Shaping a nanobody against an actinomycete histidine kinase

The target is a histidine kinase from Actinomycetes, possibly a single domain of the full protein. Its binding site combines a helix, a neighbouring strand and the adjoining loops. All structures and binding effects described here are computed predictions, not experimental measurements.

Target sequence: MQASSLSTSVEEPHGLAAAVENLSGRSALPVTVDIRLPRRLPLSVETTAYFVIAEALTNAAKHSEANRTEVHARLHTDILALSISDDGVGGATPEAGTGLIGLADRVAVADGRLRISSPQGGPTLLRVESPCR

Starting nanobody: QVQLVESGGGLVQAGGSLRLSCAASGSISSKNNMGWYRQAPGKQRELVATIDNDGTTKYADSVKGRFTISRDNAKNTVYLQMNSLKPEDTAVYYCRHIQFSGYTLEQYWGQGTQVTVSS

Structure prediction before any mutation:
Amino acid sequence: MQASSLSTSVEEPHGLAAAVENLSGRSALPVTVDIRLPRRLPLSVETTAYFVIAEALTNAAKHSEANRTEVHARLHTDILALSISDDGVGGATPEAGTGLIGLADRVAVADGRLRISSPQGGPTLLRVESPCR
Amino acid sequence: QVQLVESGGGLVQAGGSLRLSCAASGSISSKNNMGWYRQAPGKQRELVATIDNDGTTKYADSVKGRFTISRDNAKNTVYLQMNSLKPEDTAVYYCRHIQFSGYTLEQYWGQGTQVTVSS
Repeated sequence: MQASSLSTSVEEPHGLAAAVENLSGRSALPVTVDIRLPRRLPLSVETTAYFVIAEALTNAAKHSEANRTEVHARLHTDILALSISDDGVGGATPEAGTGLIGLADRVAVADGRLRISSPQGGPTLLRVESPCR
Repeated sequence: QVQLVESGGGLVQAGGSLRLSCAASGSISSKNNMGWYRQAPGKQRELVATIDNDGTTKYADSVKGRFTISRDNAKNTVYLQMNSLKPEDTAVYYCRHIQFSGYTLEQYWGQGTQVTVSS
């Protein structure tokens, strides 16, 4: 009998940090991961954060001419503070096929707030704040 | 910067219809997306439907075929036609407006309108 159980997609990662380290290993760009969370977060928050990070890394690889990315996450007074940045050329807009509206939609489901700054010439900075009850 | 005015909520019997409206005013960017979210007591907020400036729509699976989102760009108004309403559609419905102003994403919410579907 096999002791391990693999019953879901990504086969149920052990929290956000582990999932993001795995994701970063598959990224087309170097990723600096600095996730320091003292506990597991609600599933909806972890899932949303993972999706946001995955989309941000994809956008950096496909649209930004970036050479590197950084992912930072902290828990402050039961609020997940997540940021993803790239050193690319910036200029992200809804028309650029970047999926930014979809990101905002997913963050809203988790009662979070999404902010994006992407001036011409860069950098692109994406921030999420999500309450964790 | 952007104000949202919602109308059209109310009490309706199962199988009935309602039409929600949300008018945006103020400094409206030509690059925007509008839509509707809903939240029932004790549940997480969920997307209902969205529409961008070119008319591209997105629907939650639970409302496909029953709800239709549309917009009038001249009036900066988005509409949600809700047909074949079910008790599980009971929620507060929130209008949401997203736009880019320069290189910064801006997001605005309405105050919400109650929709109650009785059996």

Residues are numbered sequentially along each chain, not by an antibody scheme. The nanobody meets the target largely through its CDR3 loop, with further contacts from CDR1, CDR2 and the framework. Each mutant is compared with the reference, the best design so far, which at first is the starting nanobody. Every swap is in the binder.

The first swap, Ile98→Leu, alters a CDR3 residue resting on Ile101 of the target helix. Predicted affinity is essentially unchanged, and the reference stays. Leucine keeps that contact and adds the target's Ala104, while binder Tyr103 loses touch with target Gly91. The two isomers appear equally suitable in this setting.

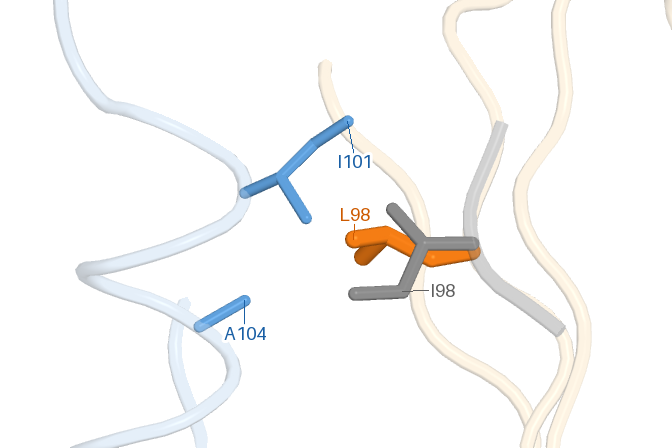
Ile98→Leu beside target Ile101 and Ala104, with the old side chain in gray, the new one in orange and target residues in blue. The close-ups each come from a single predicted structure, whose polar contacts are dashed; some don't hold up in repeat predictions, and the text doesn't count them.

In CDR2, Lys58→His replaces a lysine that forms a salt bridge with the target's Asp105. The mutant underperforms badly in silico and yields no reliable pose. Histidine is shorter and mostly uncharged, so it probably cannot sustain the bridge.

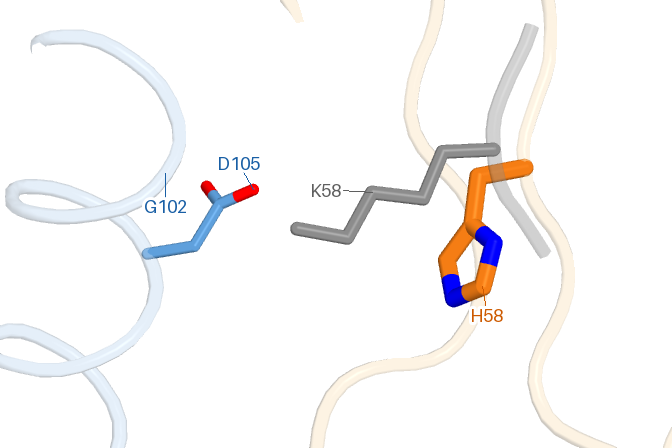
Lys58→His near target Gly102 and Asp105.

Gln107→Met changes a CDR3 residue that only grazes the target's Ala104. Predicted affinity increases greatly, and this mutant becomes the reference. Methionine lies against target Ala104 and Leu114, and its backbone hydrogen-bonds to that of Leu114. Elsewhere, binder Arg45 gains target Asp111, binder Leu105 gains target Leu100, and binder Ile98 shifts from target Ile101 to Ala104. A flexible, nonpolar side chain likely suits the hydrophobic seam between helix and strand better than an amide does.

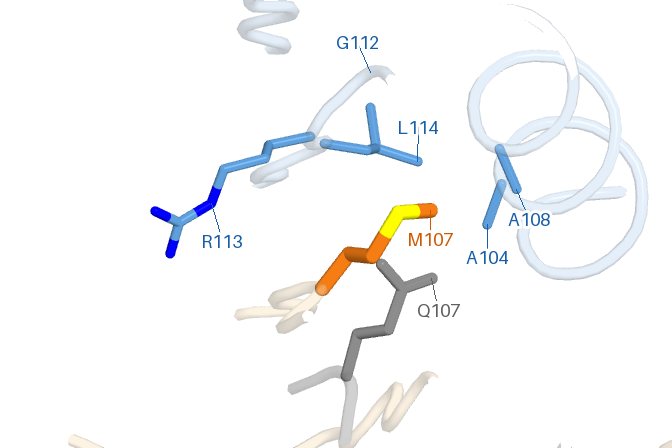
Gln107→Met among target Ala104, Ala108, Gly112, Arg113 and Leu114.

Next comes Thr104→Ile, at a CDR3 position touching Arg115 of the target strand. The mutant is superior by the score and is adopted as the reference. Isoleucine contacts both Arg115 and Ser117 on the target, although binder Tyr103 no longer leans on target Gln120. It retains threonine's strand-favoring β-branch, and its larger nonpolar surface may cover the strand more fully.

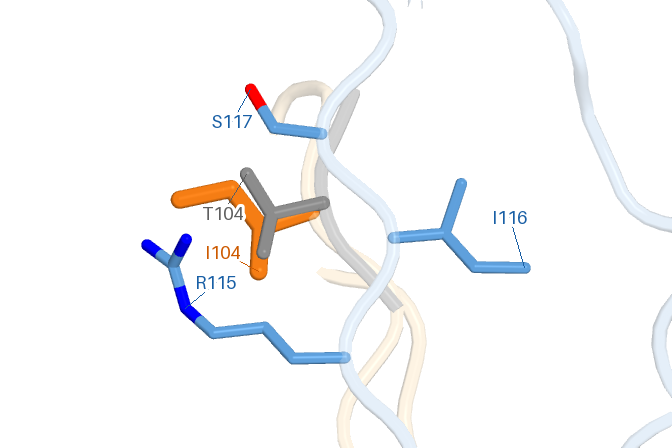
Thr104→Ile beside target Arg115, Ile116 and Ser117.

Leu105→Asn concerns a CDR3 leucine that nestles against target Leu100 and Leu114 and makes a backbone hydrogen bond with target Ile116. The result is a far poorer predicted binder, with no dependable pose. Asparagine is close in size, but burying its amide among hydrocarbon side chains is probably costly.

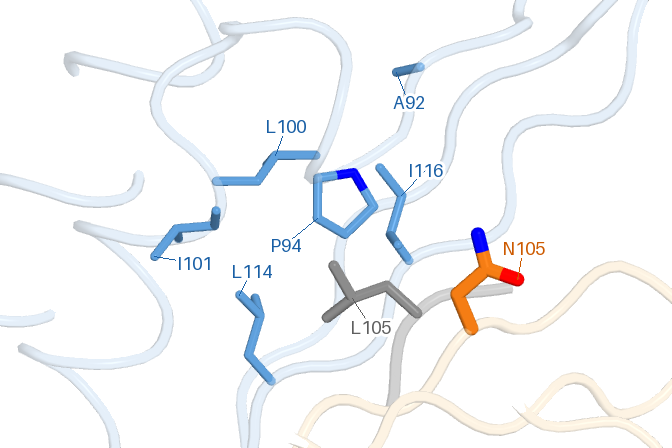
Leu105→Asn amid target Ala92, Pro94, Leu100, Ile101, Leu114 and Ile116.

Ile98→Leu is now made in the reference carrying Met107 and Ile104, where the isoleucine touches target Ala104. The mutant outperforms the reference in silico and takes its place. Leucine also touches Ala104, and the gains lie elsewhere: binder Leu105 settles against target Ile116, and binder Met107 reaches target Ala108. The different branching may let these neighbours seat better. A swap that is neutral in one background can thus matter in another.

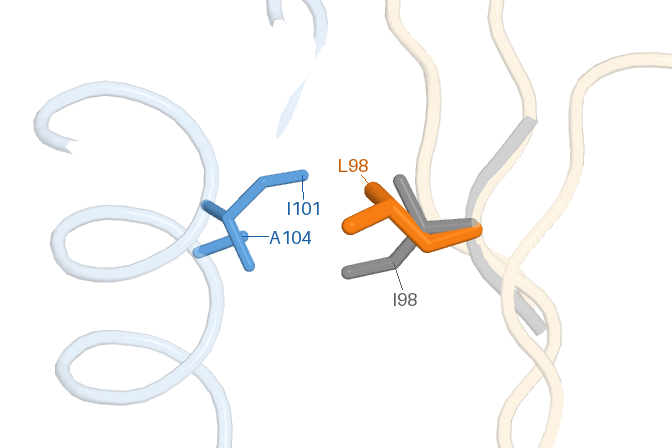
Ile98→Leu near target Ile101 and Ala104.

Leu105→Gly removes the side chain that now contacts target Leu100 and Ile116. This swap is expected to reduce affinity and is set aside. The backbone hydrogen bond to Ile116 survives, but both side-chain contacts vanish. Binder Leu98 and Met107 pick up target Ile101 and Arg113, respectively, and binder Phe100 loses target Thr93. An empty hydrophobic site seems to cost less than one holding an amide.

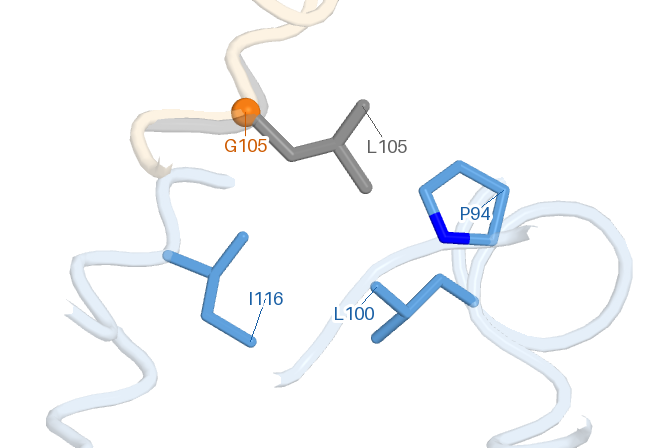
Leu105→Gly with target Pro94, Leu100 and Ile116.

Phe100→Tyr adds a hydroxyl to a CDR3 ring lying against the target's Thr93 and Pro94. The two designs are about level by the score, so phenylalanine stays. Tyrosine makes the same contacts, suggesting that the ring does the work and the hydroxyl is merely tolerated.

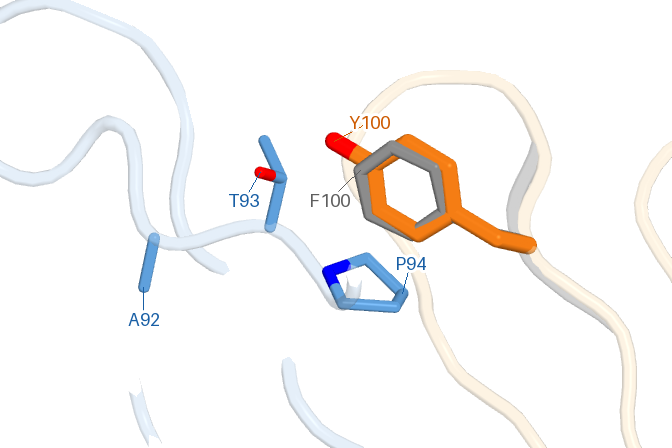
Phe100→Tyr next to target Ala92, Thr93 and Pro94.

With Ile104→Asn, the residue covering target Arg115 and Ser117 becomes polar. Predicted affinity decreases. Asparagine hydrogen-bonds to Ser117 but gives up the packing on both residues, while binder Tyr103 trades target Ser117 for Gln120. The new bond apparently does not repay the lost nonpolar contact.

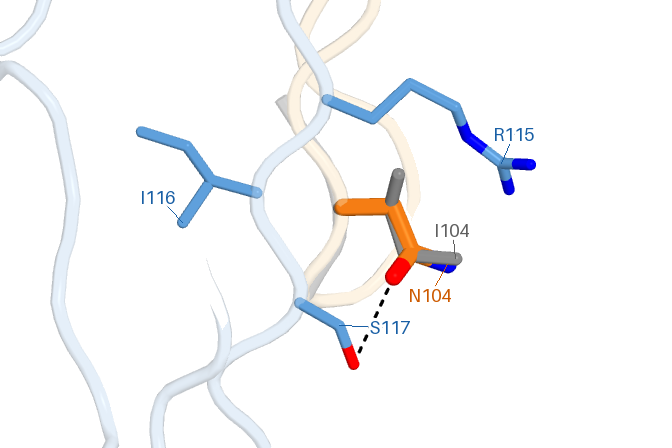
Ile104→Asn beside target Arg115, Ile116 and Ser117.

Glu106→Pro replaces a CDR3 glutamate that lies along target Arg115 and forms a salt bridge with it. The mutant is markedly inferior by the score, and no trustworthy pose emerges. Besides removing the charge, proline constrains the backbone, which may distort the stretch that pairs with the target strand.

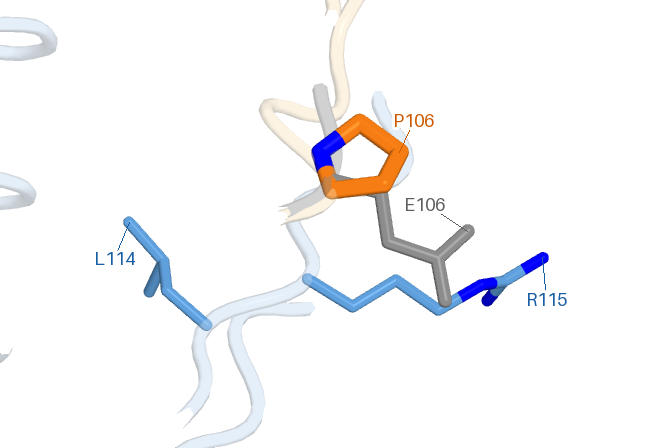
Glu106→Pro laid onto the reference pose, with target Leu114 and Arg115.

Glu106→Arg reverses the charge of the same partner of target Arg115. It makes a poorer predicted binder, so glutamate is kept. Arginine still contacts Arg115, but two positive charges now sit close together and presumably repel. The pose survives, which suggests that proline's larger penalty involves more than the missing salt bridge.

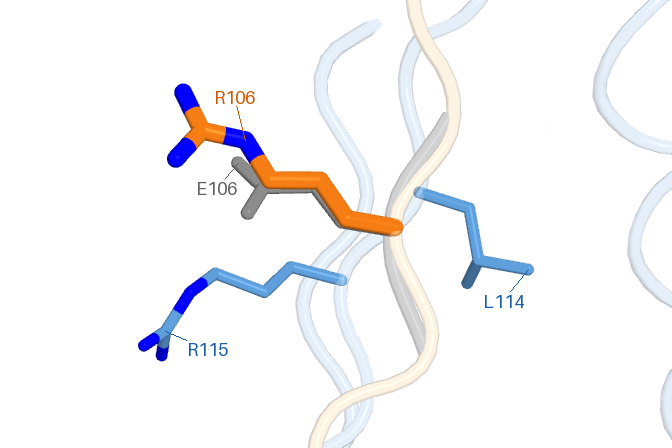
Glu106→Arg near target Leu114 and Arg115.

Leu105→Asp puts a carboxylate where leucine meets target Leu100 and Ile116. Predicted affinity decreases sharply, and the complex cannot be modelled with confidence. As with asparagine, the likely cause is a polar group stripped of water in a hydrophobic site.

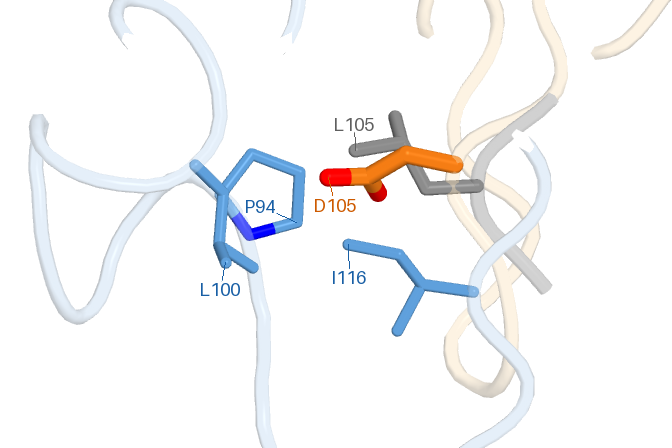
Leu105→Asp laid onto the reference pose, with target Pro94, Leu100 and Ile116.

Ile104→Tyr brings an aromatic ring to the position spanning target Arg115 and Ser117. The mutant underperforms in silico by a wide margin. Tyrosine touches Ser117 but not Arg115; binder Tyr103 again exchanges target Ser117 for Gln120, and binder Leu105 gains target Leu114. A bulky ring may fit the strand less well than a compact branched chain, though these contacts do not explain so large a drop.

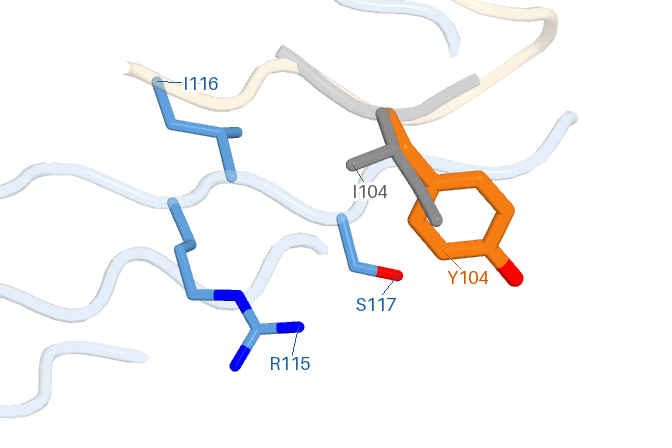
Ile104→Tyr beside target Arg115, Ile116 and Ser117.

Leu98→Val shortens the residue in contact with target Ala104. No clear change in affinity is predicted, and leucine is retained. Valine still reaches Ala104, while binder Leu105 gains target Leu114 and binder Met107 loses target Ala108. These small shifts may offset each other.

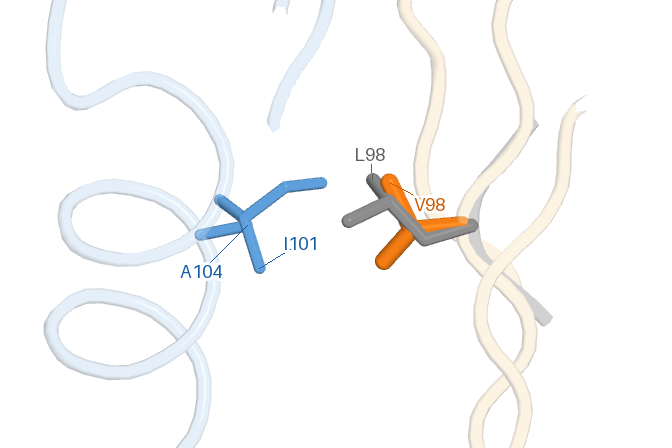
Leu98→Val near target Ile101 and Ala104.

In CDR1, Lys31→Arg alters the salt-bridge partner of target Glu95. The mutant performs about as well in silico as the reference, which stands. Arginine forms the same bridge, so either positive side chain appears to serve.

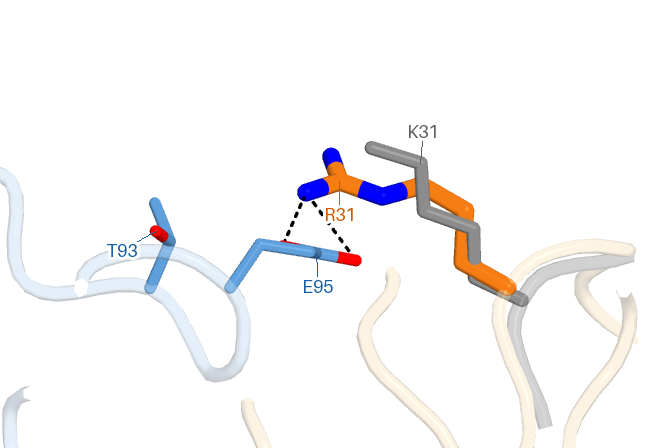
Lys31→Arg with target Thr93 and Glu95.

Tyr103→Glu replaces a CDR3 ring that rests on target Ser117, Ser118 and Pro119, at a position whose backbone hydrogen-bonds to Ser118. The swap is expected to reduce affinity and is not kept. Glutamate preserves the backbone bond and the Pro119 contact, and adds a hydrogen bond to the backbone of target Gln120. It no longer packs against either serine, and the ring's broad surface is probably worth more than the added bond.

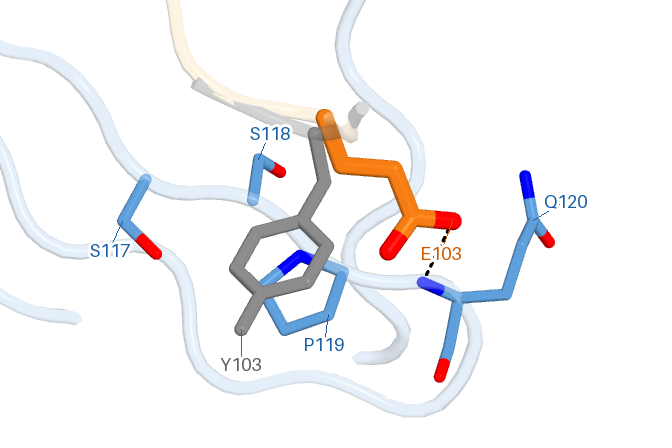
Tyr103→Glu alongside target Ser117, Ser118, Pro119 and Gln120.

Leu98→Tyr enlarges the side chain facing target Ala104. This mutant is a much poorer predicted binder and has no credible pose. A position that accommodates isoleucine, leucine and valine likely lacks room for a phenol ring against the helix.

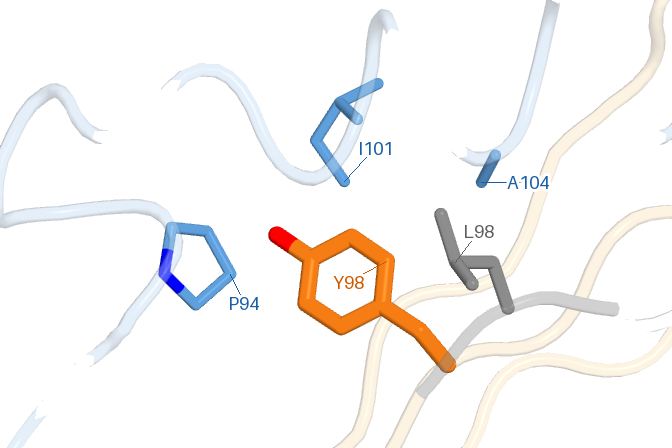
Leu98→Tyr among target Pro94, Ile101 and Ala104.

The best design overall is therefore Ile98→Leu + Thr104→Ile + Gln107→Met. It far outperforms the starting nanobody in silico, and its interface is predicted with confidence.

Final nanobody: QVQLVESGGGLVQAGGSLRLSCAASGSISSKNNMGWYRQAPGKQRELVATIDNDGTTKYADSVKGRFTISRDNAKNTVYLQMNSLKPEDTAVYYCRHLQFSGYILEMYWGQGTQVTVSS

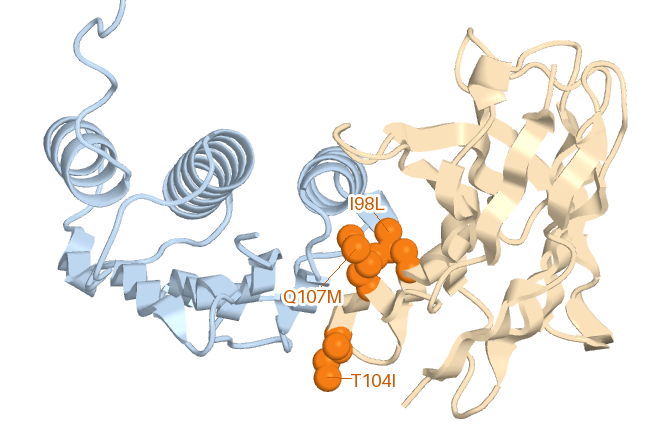
The final complex, with the target in pale blue, the binder in pale orange and the side chains that differ from the start as orange spheres.

For this target, the predictions favor a CDR3 that runs along the strand, with backbone hydrogen bonds from binder positions 103, 105 and 107 to target Ser118, Ile116 and Leu114. Nonpolar side chains fill the seam beside the helix: leucine at binder position 105, methionine at 107, and leucine or valine at 98. Binder position 104 does best with isoleucine over target Arg115 and Ser117, position 103 prefers tyrosine to glutamate, and position 100 accepts phenylalanine or tyrosine against target Thr93 and Pro94.

Around this core, the predictions favor complementary charges: binder Lys58 for target Asp105, binder Glu106 for target Arg115, and lysine or arginine at binder position 31 for target Glu95. Binder Arg96 and Arg45 also form salt bridges, with target Asp105 and Asp111, but their importance is untested. In the binder, the predictions argue against polar residues or glycine at 105, tyrosine at 98 or 104, asparagine at 104, histidine at 58, and proline or a positive charge at 106.